Mutations in a nanobody modeled against a YecR family lipoprotein

The nanobody covers a surface of a YecR family lipoprotein from Pseudomonadota that is built from strands, loops and short stretches of helix, and that mixes acidic side chains with hydrophobic ones. All structures and effects on binding described here are computed, and none has been tested by experiment.

Target sequence: MKYAAVFAAIVPVLVAGCETNKTPVPTGGSKADGLVEMSYDVGGFDVPKVDWATADTSALVRCRAWGYARADAFEGVKTQCTAYSTYGCMAQTVTKVYQCID

Starting nanobody: QVQLVESGGGLVQTGGSLRLSCAASGRTSSIKAMGWFRQAPGKEREFVSSIRLSSGFTFYANSVKGRFTISRDNAKNTVYLQMNSLKAEDTAVYYCAANVRRGGPGAEESDYDYWGQGTQVTVSS

A model of the two together, with the target as the first chain:
């Protein structure tokens, strides 16, 4: 008697997200508090490629327009869900906050 | 002419909670923001959290987001740091700091003008 070996191929699931280029834009802030908010939107399956270098420059330009010398980012980002489904958040806005510094 | 006094430090087990307080006195009307820094042995002092006193905007280091909450009581010129889900890595001297300059502070020590003496937090594993 010979065992028929059924080779179940274990297919590694390569979860390749959709890479999407994102350039954050100014979305808010406070002149009084010297804050600039730089944001981009992303879908639930997107893998963002974020141009933070351009975002840093844009925040600096805004701080300089207010008479500050520098723009320093706070660590991390703020996220807010903008579209929901029964399976959770399907789209979100991602924000980095910059402090204008003399 | 601002004095800051921290309280509420102590020894707590991993997973536990502590609430730090920082009372400001002196020219408190000049204060734009208050915050917390911490220094573990052999490390540089690092930003933990800050709050803008007029607007209430809050900021957190990534290492404490979701576990720590800063709040204010403007009537008492006091800010609080509620520390939950404490880890051994949270062991440090915690310093209160205040900023009086226009715009407000970022996360750098040099952005803050007045400092408290510090309160020890020890998280036993």
């Amino acid at each position: 008697m010979k065992y028929a070996a059924v080779f179940a191929a274990i297919v590694p699931v390569l979860v390749a997200g959709c890479e999407t280029n994102k350039t954050p834009v100014p979305t808010g802030g406070s002149k009084a508090d010297g804050l600039v908010e730089m944001s981009y939107d992303v879908g639930g399956f997107d893998v963002p490629k974020v141009d933070w270098a351009t975002a840093d420059t844009s925040a600096l330009v805004r701080c300089r327009a207010w008479g500050y010398a520098r723009a320093d980012a706070f660590e991390g980002v703020k996220t807010q869900c903008t579209a929901y489904s029964t399976y959770g958040c399907m789209a979100q806005t991602v924000t980095k906050v910059y402090q204008c510094i003399d | 002419q601002v004095q800051l006094v921290e309280s509420g430090g102590g020894l707590v087990q991993t997973g536990g909670s502590l609430r730090l307080s920082c009372a400001a006195s002196g020219r408190t009307s000049s204060i734009k923001a208050m915050g917390w820094f911490r220094q573990a042995p052999g490390k540089e002092r690092e930003f933990v959290s800050s709050i803008r006193l007029s607007s209430g905007f809050t900021f957190y280091a990534n290492s404490v987001k979701g576990r720590f909450t800063i709040s204010r009581d403007n009537a008492k010129n006091t800010v609080y740091l509620q520390m939950n889900s404490l880890k051994a890595e949270d062991t440090a001297v915690y310093y209160c700091a205040a900023n009086v300059r226009r715009g407000g502070p970022g996360a750098e020590e040099s952005d803050y003008d007045y400092w408290g003496q510090g309160t020890q937090v020890t998280v036993s594993s």

Numbering is sequential along each chain and follows no antibody scheme. Initially, CDR2 of the binder lies against target Asp33, Leu35, Phe74, Val97 and Gln99, while CDR3 reaches Gly67, Tyr68, Phe74, Gln99 and Asp102. Framework Asn62 contacts target Glu75. All mutations are in the binder, and each variant is compared with the parent, the best design up to that point.

The first variant changes leucine 53 to tryptophan and serine 54 to alanine in CDR2, and the calculation strongly disfavors it. Neither position holds the target steadily before or after. Binder Arg102 gains contact with target Asp102, but binder Asp111 comes close to target Asp72, a pairing of like charges that may contribute to the loss.

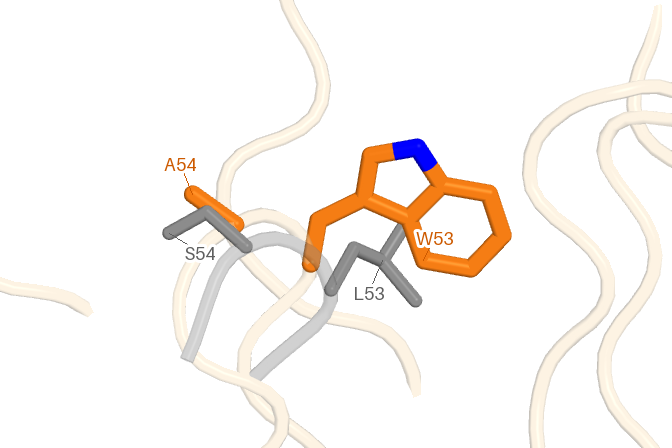
Leucine 53 to tryptophan and serine 54 to alanine, with no target residue near enough to draw; close-ups show old side chains in gray, new ones in orange and target residues in blue. Each close-up shows one of several predicted models, with close polar atoms joined by dashes; the text goes by what most predictions agree on, which may be fewer bonds.

Changing arginine 52 to phenylalanine and phenylalanine 59 to tryptophan, both in CDR2, is also strongly disfavored, and the binder cannot be placed reliably. In the parent, Arg52 hydrogen-bonds to target Gln99 and the Asp33 backbone, which phenylalanine cannot do. Tryptophan may also fit poorly where Phe59 rests on target Leu35, Phe74 and Val97.

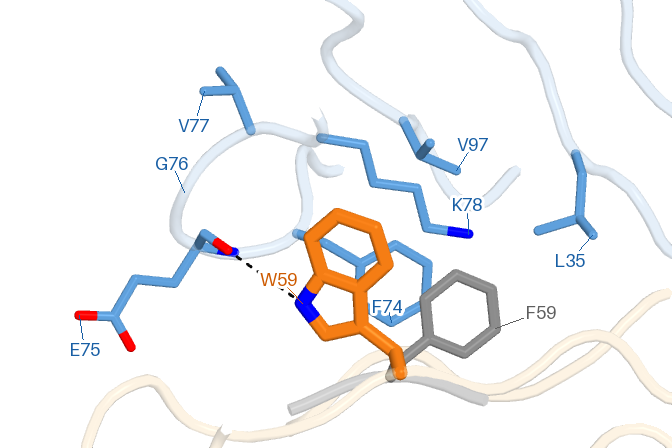
Phenylalanine 59 to tryptophan, near target Leu35, Phe74 and Val97.

In CDR3, glycine 103 to valine with glycine 104 to serine is heavily disfavored. Binder Gly103 had only brushed the target, Gly104 had made a backbone hydrogen bond to target Gln99, and the variant's position is uncertain. Added side chains may crowd the loop or restrict its shape.

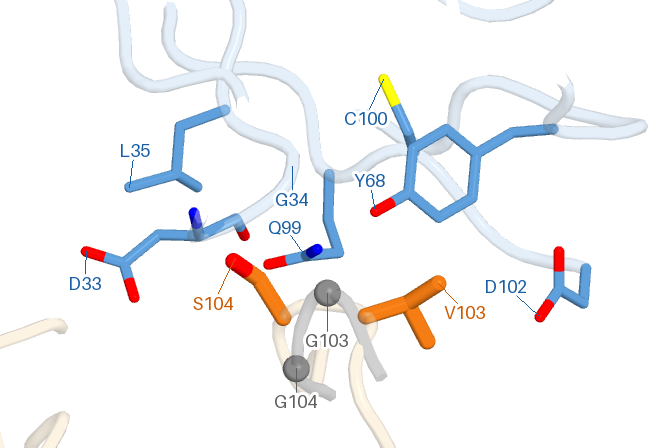
Glycine 103 to valine and glycine 104 to serine, overlaid on the parent's pose near target Asp33, Tyr68 and Gln99.

Glycine 104 to threonine with proline 105 to lysine, again in CDR3, is favored by the calculation and becomes the parent. Where proline only grazed the target, Lys105 lies along target Asp72, Phe74 and Gln99, forms a salt bridge with Asp72 and hydrogen-bonds to the Ala73 backbone. Thr104 gives up the bond to Gln99 and makes only light contact. Elsewhere, binder Ser55 and Thr58 gain backbone hydrogen bonds to target Asp33 and Lys78, respectively, while Asn62 loses its side-chain bond and packing with target Glu75. Lysine seems the likelier source of the gain, although it is not tested alone.

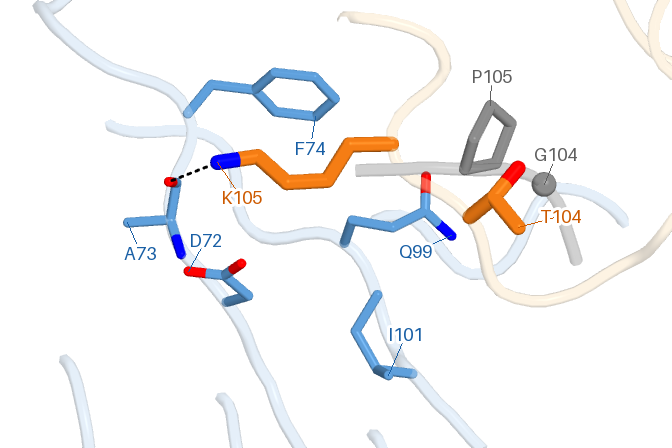
Glycine 104 to threonine and proline 105 to lysine, beside target Asp72, Ala73, Phe74 and Gln99.

Phenylalanine 59 to methionine with glycine 103 to arginine is disfavored by a wide margin. Met59 keeps the contact with target Phe74, and Arg103 forms a salt bridge with target Asp102. However, binder Arg102 loses target Gly67 and Tyr68, and Thr58 loses its bond to target Lys78. The new arginine may displace its neighbor.

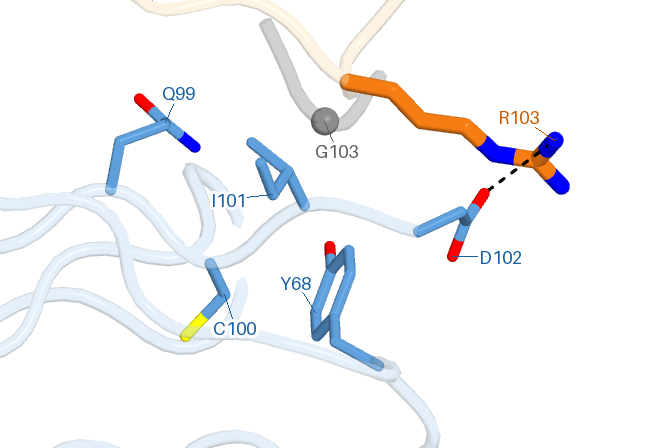
Glycine 103 to arginine, near target Tyr68, Gln99 and Asp102.

The calculation strongly disfavors serine 55 to aspartate with threonine 104 to valine, and gives no dependable complex. Binder Ser55 had bonded to target Asp33 through both backbone and side chain, so aspartate would probably meet repulsion there. Valine removes a hydroxyl at a position with little target contact.

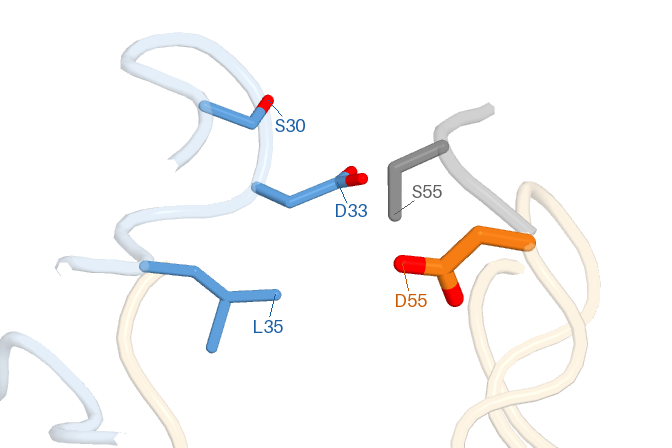
Serine 55 to aspartate, near target Ser30, Asp33 and Leu35.

Serine 55 to isoleucine with glycine 103 to phenylalanine is likewise heavily disfavored, leaving the binding mode unresolved. Isoleucine has no hydroxyl to offer target Asp33, and phenylalanine puts a large ring where glycine had skimmed target Tyr68 and residues 99 to 102.

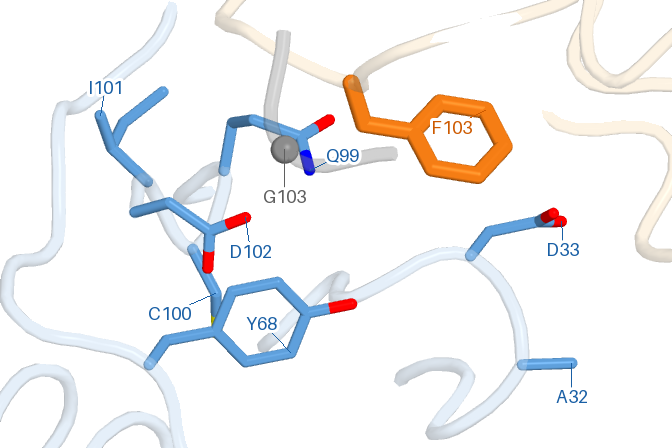
Glycine 103 to phenylalanine, overlaid on the parent's pose near target Tyr68, Gln99 and Asp102.

Arginine 52 to serine with glycine 103 to valine is strongly disfavored, and no trustworthy placement emerges. Serine is probably too short to span target Asp33, Leu35 and Gln99 as arginine does, though the valine may share responsibility.

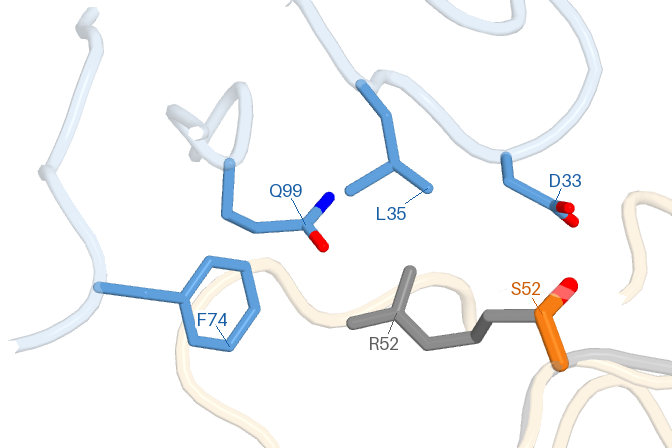
Arginine 52 to serine, overlaid on the parent's pose near target Asp33, Leu35 and Gln99.

Serine 54 to alanine, paired with glycine 106 to isoleucine in CDR3, is disfavored by a large margin. Position 54 still grazes target Ala32 and Asp33, and position 106 still has no steady partner. Binder Thr58 loses its bond to target Lys78, but the contacts otherwise leave the result unexplained.

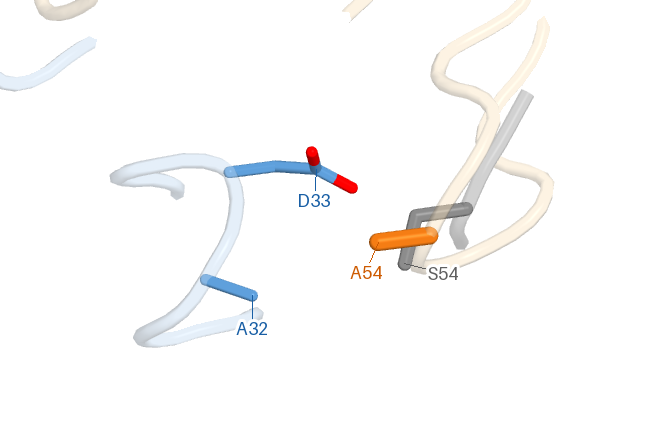
Serine 54 to alanine, beside target Ala32 and Asp33.

With serine 54 to asparagine and glycine 103 to lysine, the variant is again strongly disfavored. Asn54 stays peripheral, while Lys103 bonds to the target Ala32 backbone and lies against Asp33 and Tyr68. As with arginine at 103, binder Arg102 loses target Gly67 and Tyr68, and the Thr58 bond disappears. The added contacts apparently fail to offset these losses.

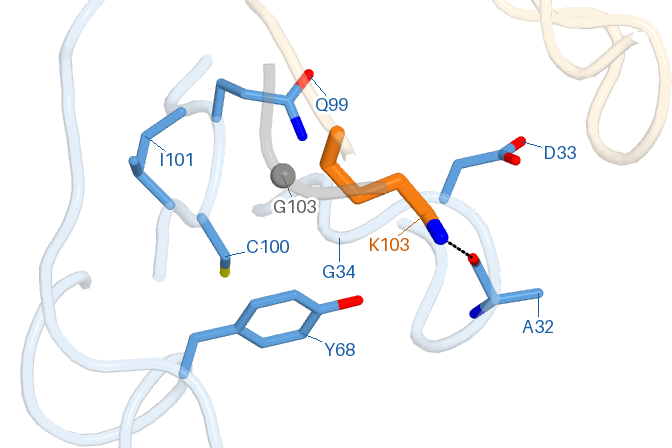
Glycine 103 to lysine, near target Ala32, Asp33 and Tyr68.

Serine 55 to asparagine with threonine 58 to tyrosine, both in CDR2, is heavily disfavored and cannot be positioned with confidence. Asparagine is polar but may not reproduce serine's bonding geometry at target Asp33. Thr58 had reached target Lys78 through its backbone, so tyrosine's effect is harder to infer.

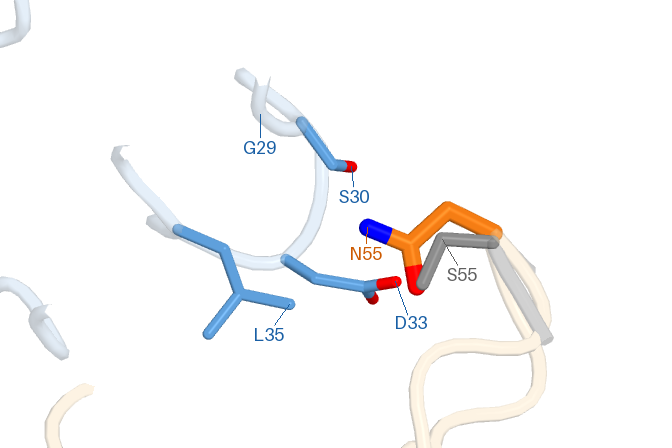
Serine 55 to asparagine, overlaid on the parent's pose near target Ser30, Asp33 and Leu35.

The calculation favors lysine 32 to arginine in CDR1 with alanine 107 to leucine in CDR3, and both mutations pass into the new parent. Neither old residue had a steady contact in the previous parent. Binder Arg32 now hydrogen-bonds to the backbone of target Ala32, and Leu107 sits against target Phe74. Arginine's longer reach and leucine's larger hydrophobic surface could each contribute.

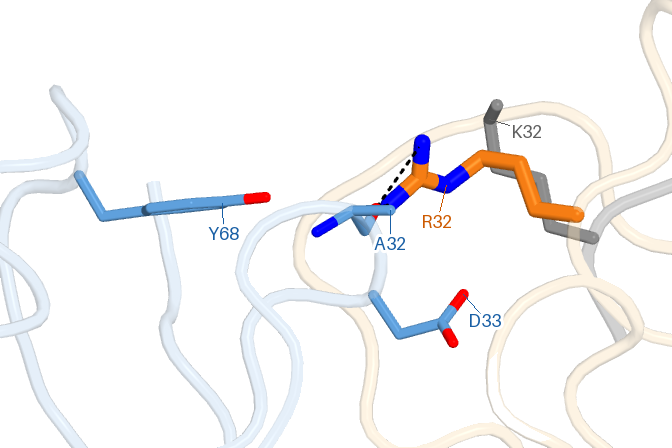
Lysine 32 to arginine, near target Ala32, Asp33 and Tyr68.

Arginine 52 to tryptophan with arginine 102 to glutamine is strongly disfavored, with no reliable arrangement of the two chains. Tryptophan is unlikely to reproduce the bonds to target Asp33 and Gln99. Binder Arg102 had bonded to the target Gly67 backbone, rested on Tyr68 and paired with Asp102, and neutral glutamine cannot form that salt bridge.

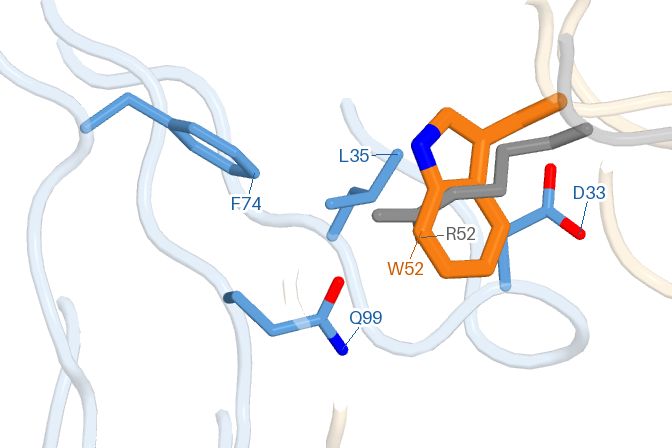
Arginine 52 to tryptophan, near target Asp33, Leu35 and Gln99.

Glycine 103 to phenylalanine with threonine 104 to serine is disfavored, though less severely. Phe103 settles against target Tyr68, and Ser104 only brushes target Gln99. Binder Arg52 loses its Asp33 backbone bond and Leu35 contact, and Arg102 loses its bond to target Gly67, suggesting that the ring is accommodated at the arginines' expense.

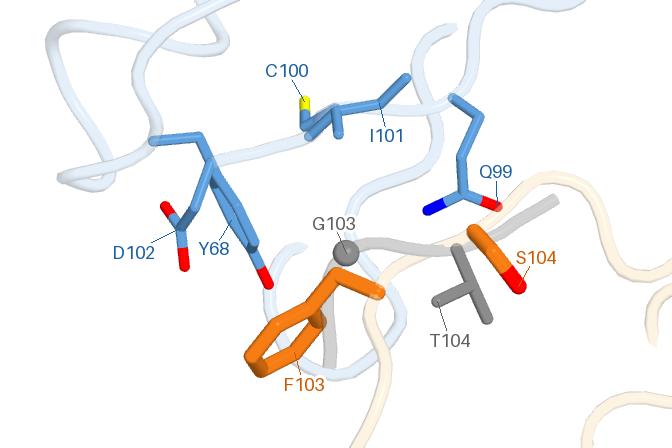
Glycine 103 to phenylalanine and threonine 104 to serine, near target Tyr68 and Gln99.

Arginine 32 to glutamate with lysine 105 to glycine is heavily disfavored, and the binder's location becomes uncertain. Glutamate cannot donate a hydrogen bond to the target Ala32 backbone and would bring negative charge near Asp33. Glycine removes the side chain that engaged target Asp72, Ala73, Phe74 and Gln99.

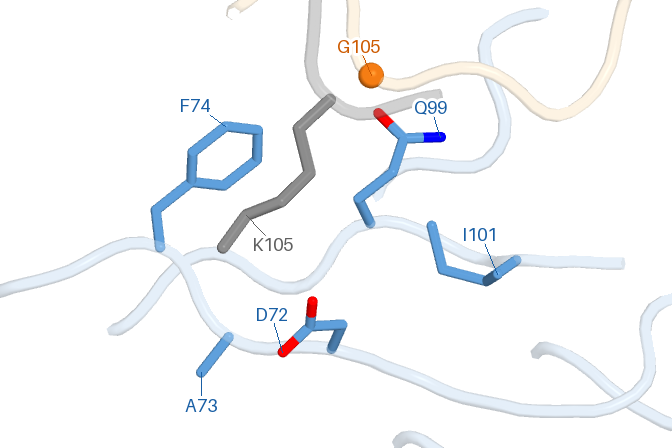
Lysine 105 to glycine, overlaid on the parent's pose near target Asp72, Ala73 and Phe74.

The calculation strongly disfavors arginine 102 to tyrosine with glycine 103 to leucine, and yields no credible complex. Tyrosine lacks the charge that paired with target Asp102, and leucine may crowd the spot that glycine occupied with only light contact.

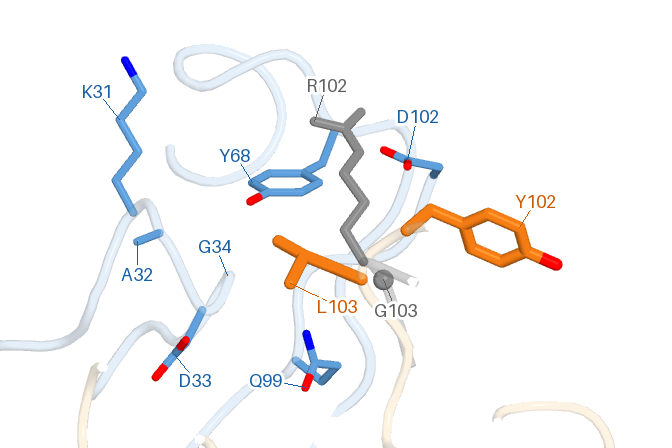
Arginine 102 to tyrosine and glycine 103 to leucine, near target Asp33, Tyr68 and Asp102.

Arginine 32 to phenylalanine with leucine 107 to tyrosine is disfavored by a wide margin. Tyr107 retains contact with target Phe74, but Phe32 loses the bond to target Ala32 and only grazes Asp33. Binder Arg102 trades its bond to target Gly67 for a bond to the Ala32 backbone and a salt bridge with Asp33, while Arg52 loses its Asp33 backbone bond and Leu35 contact. This rearrangement may account for the result.

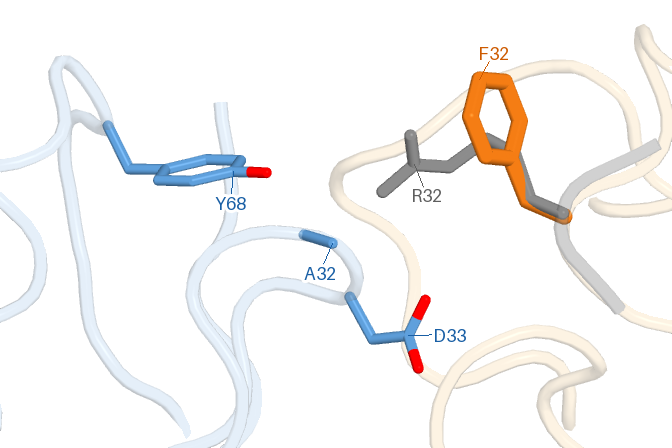
Arginine 32 to phenylalanine, near target Ala32, Asp33 and Tyr68.

The best design overall carries lysine 32 to arginine, glycine 104 to threonine, proline 105 to lysine and alanine 107 to leucine. The calculation strongly favors it over the starting nanobody and models its interface with confidence.

Final nanobody: QVQLVESGGGLVQTGGSLRLSCAASGRTSSIRAMGWFRQAPGKEREFVSSIRLSSGFTFYANSVKGRFTISRDNAKNTVYLQMNSLKAEDTAVYYCAANVRRGTKGLEESDYDYWGQGTQVTVSS

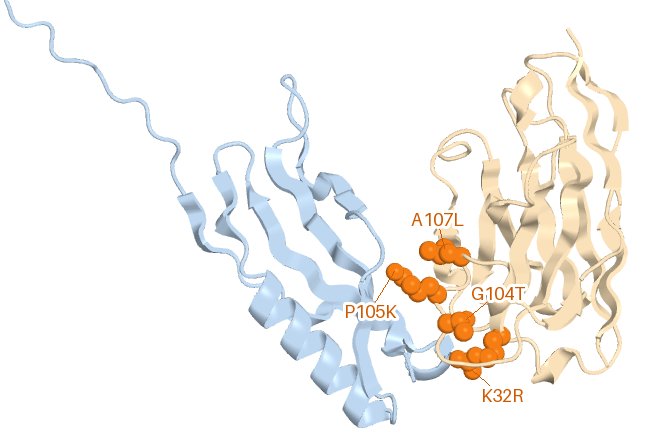
The final complex, with the target in pale blue, the binder in pale orange and side chains that differ from the start as orange spheres.

On this target, the predictions favor long, basic side chains that reach acidic groups and backbone carbonyls. These are binder Arg32 at target Ala32, Arg52 at Asp33 and Gln99, Arg102 at Gly67 and Asp102, and Lys105 at Asp72 and Ala73. A small hydrogen-bonding serine at binder position 55 suits target Asp33. Hydrophobic side chains complete the interface, with binder Phe57 against target Gly29, Leu35 and Glu37, Phe59 against Leu35 and Phe74, and Leu107 against Phe74.

The predictions argue against placing acidic residues near the target's aspartates and against replacing Arg52, Ser55 or Arg102. They also favor keeping glycine at binder position 103, where even positively charged replacements gain contacts while established ones are lost. Because every variant carries paired mutations, these preferences for single positions remain inferences.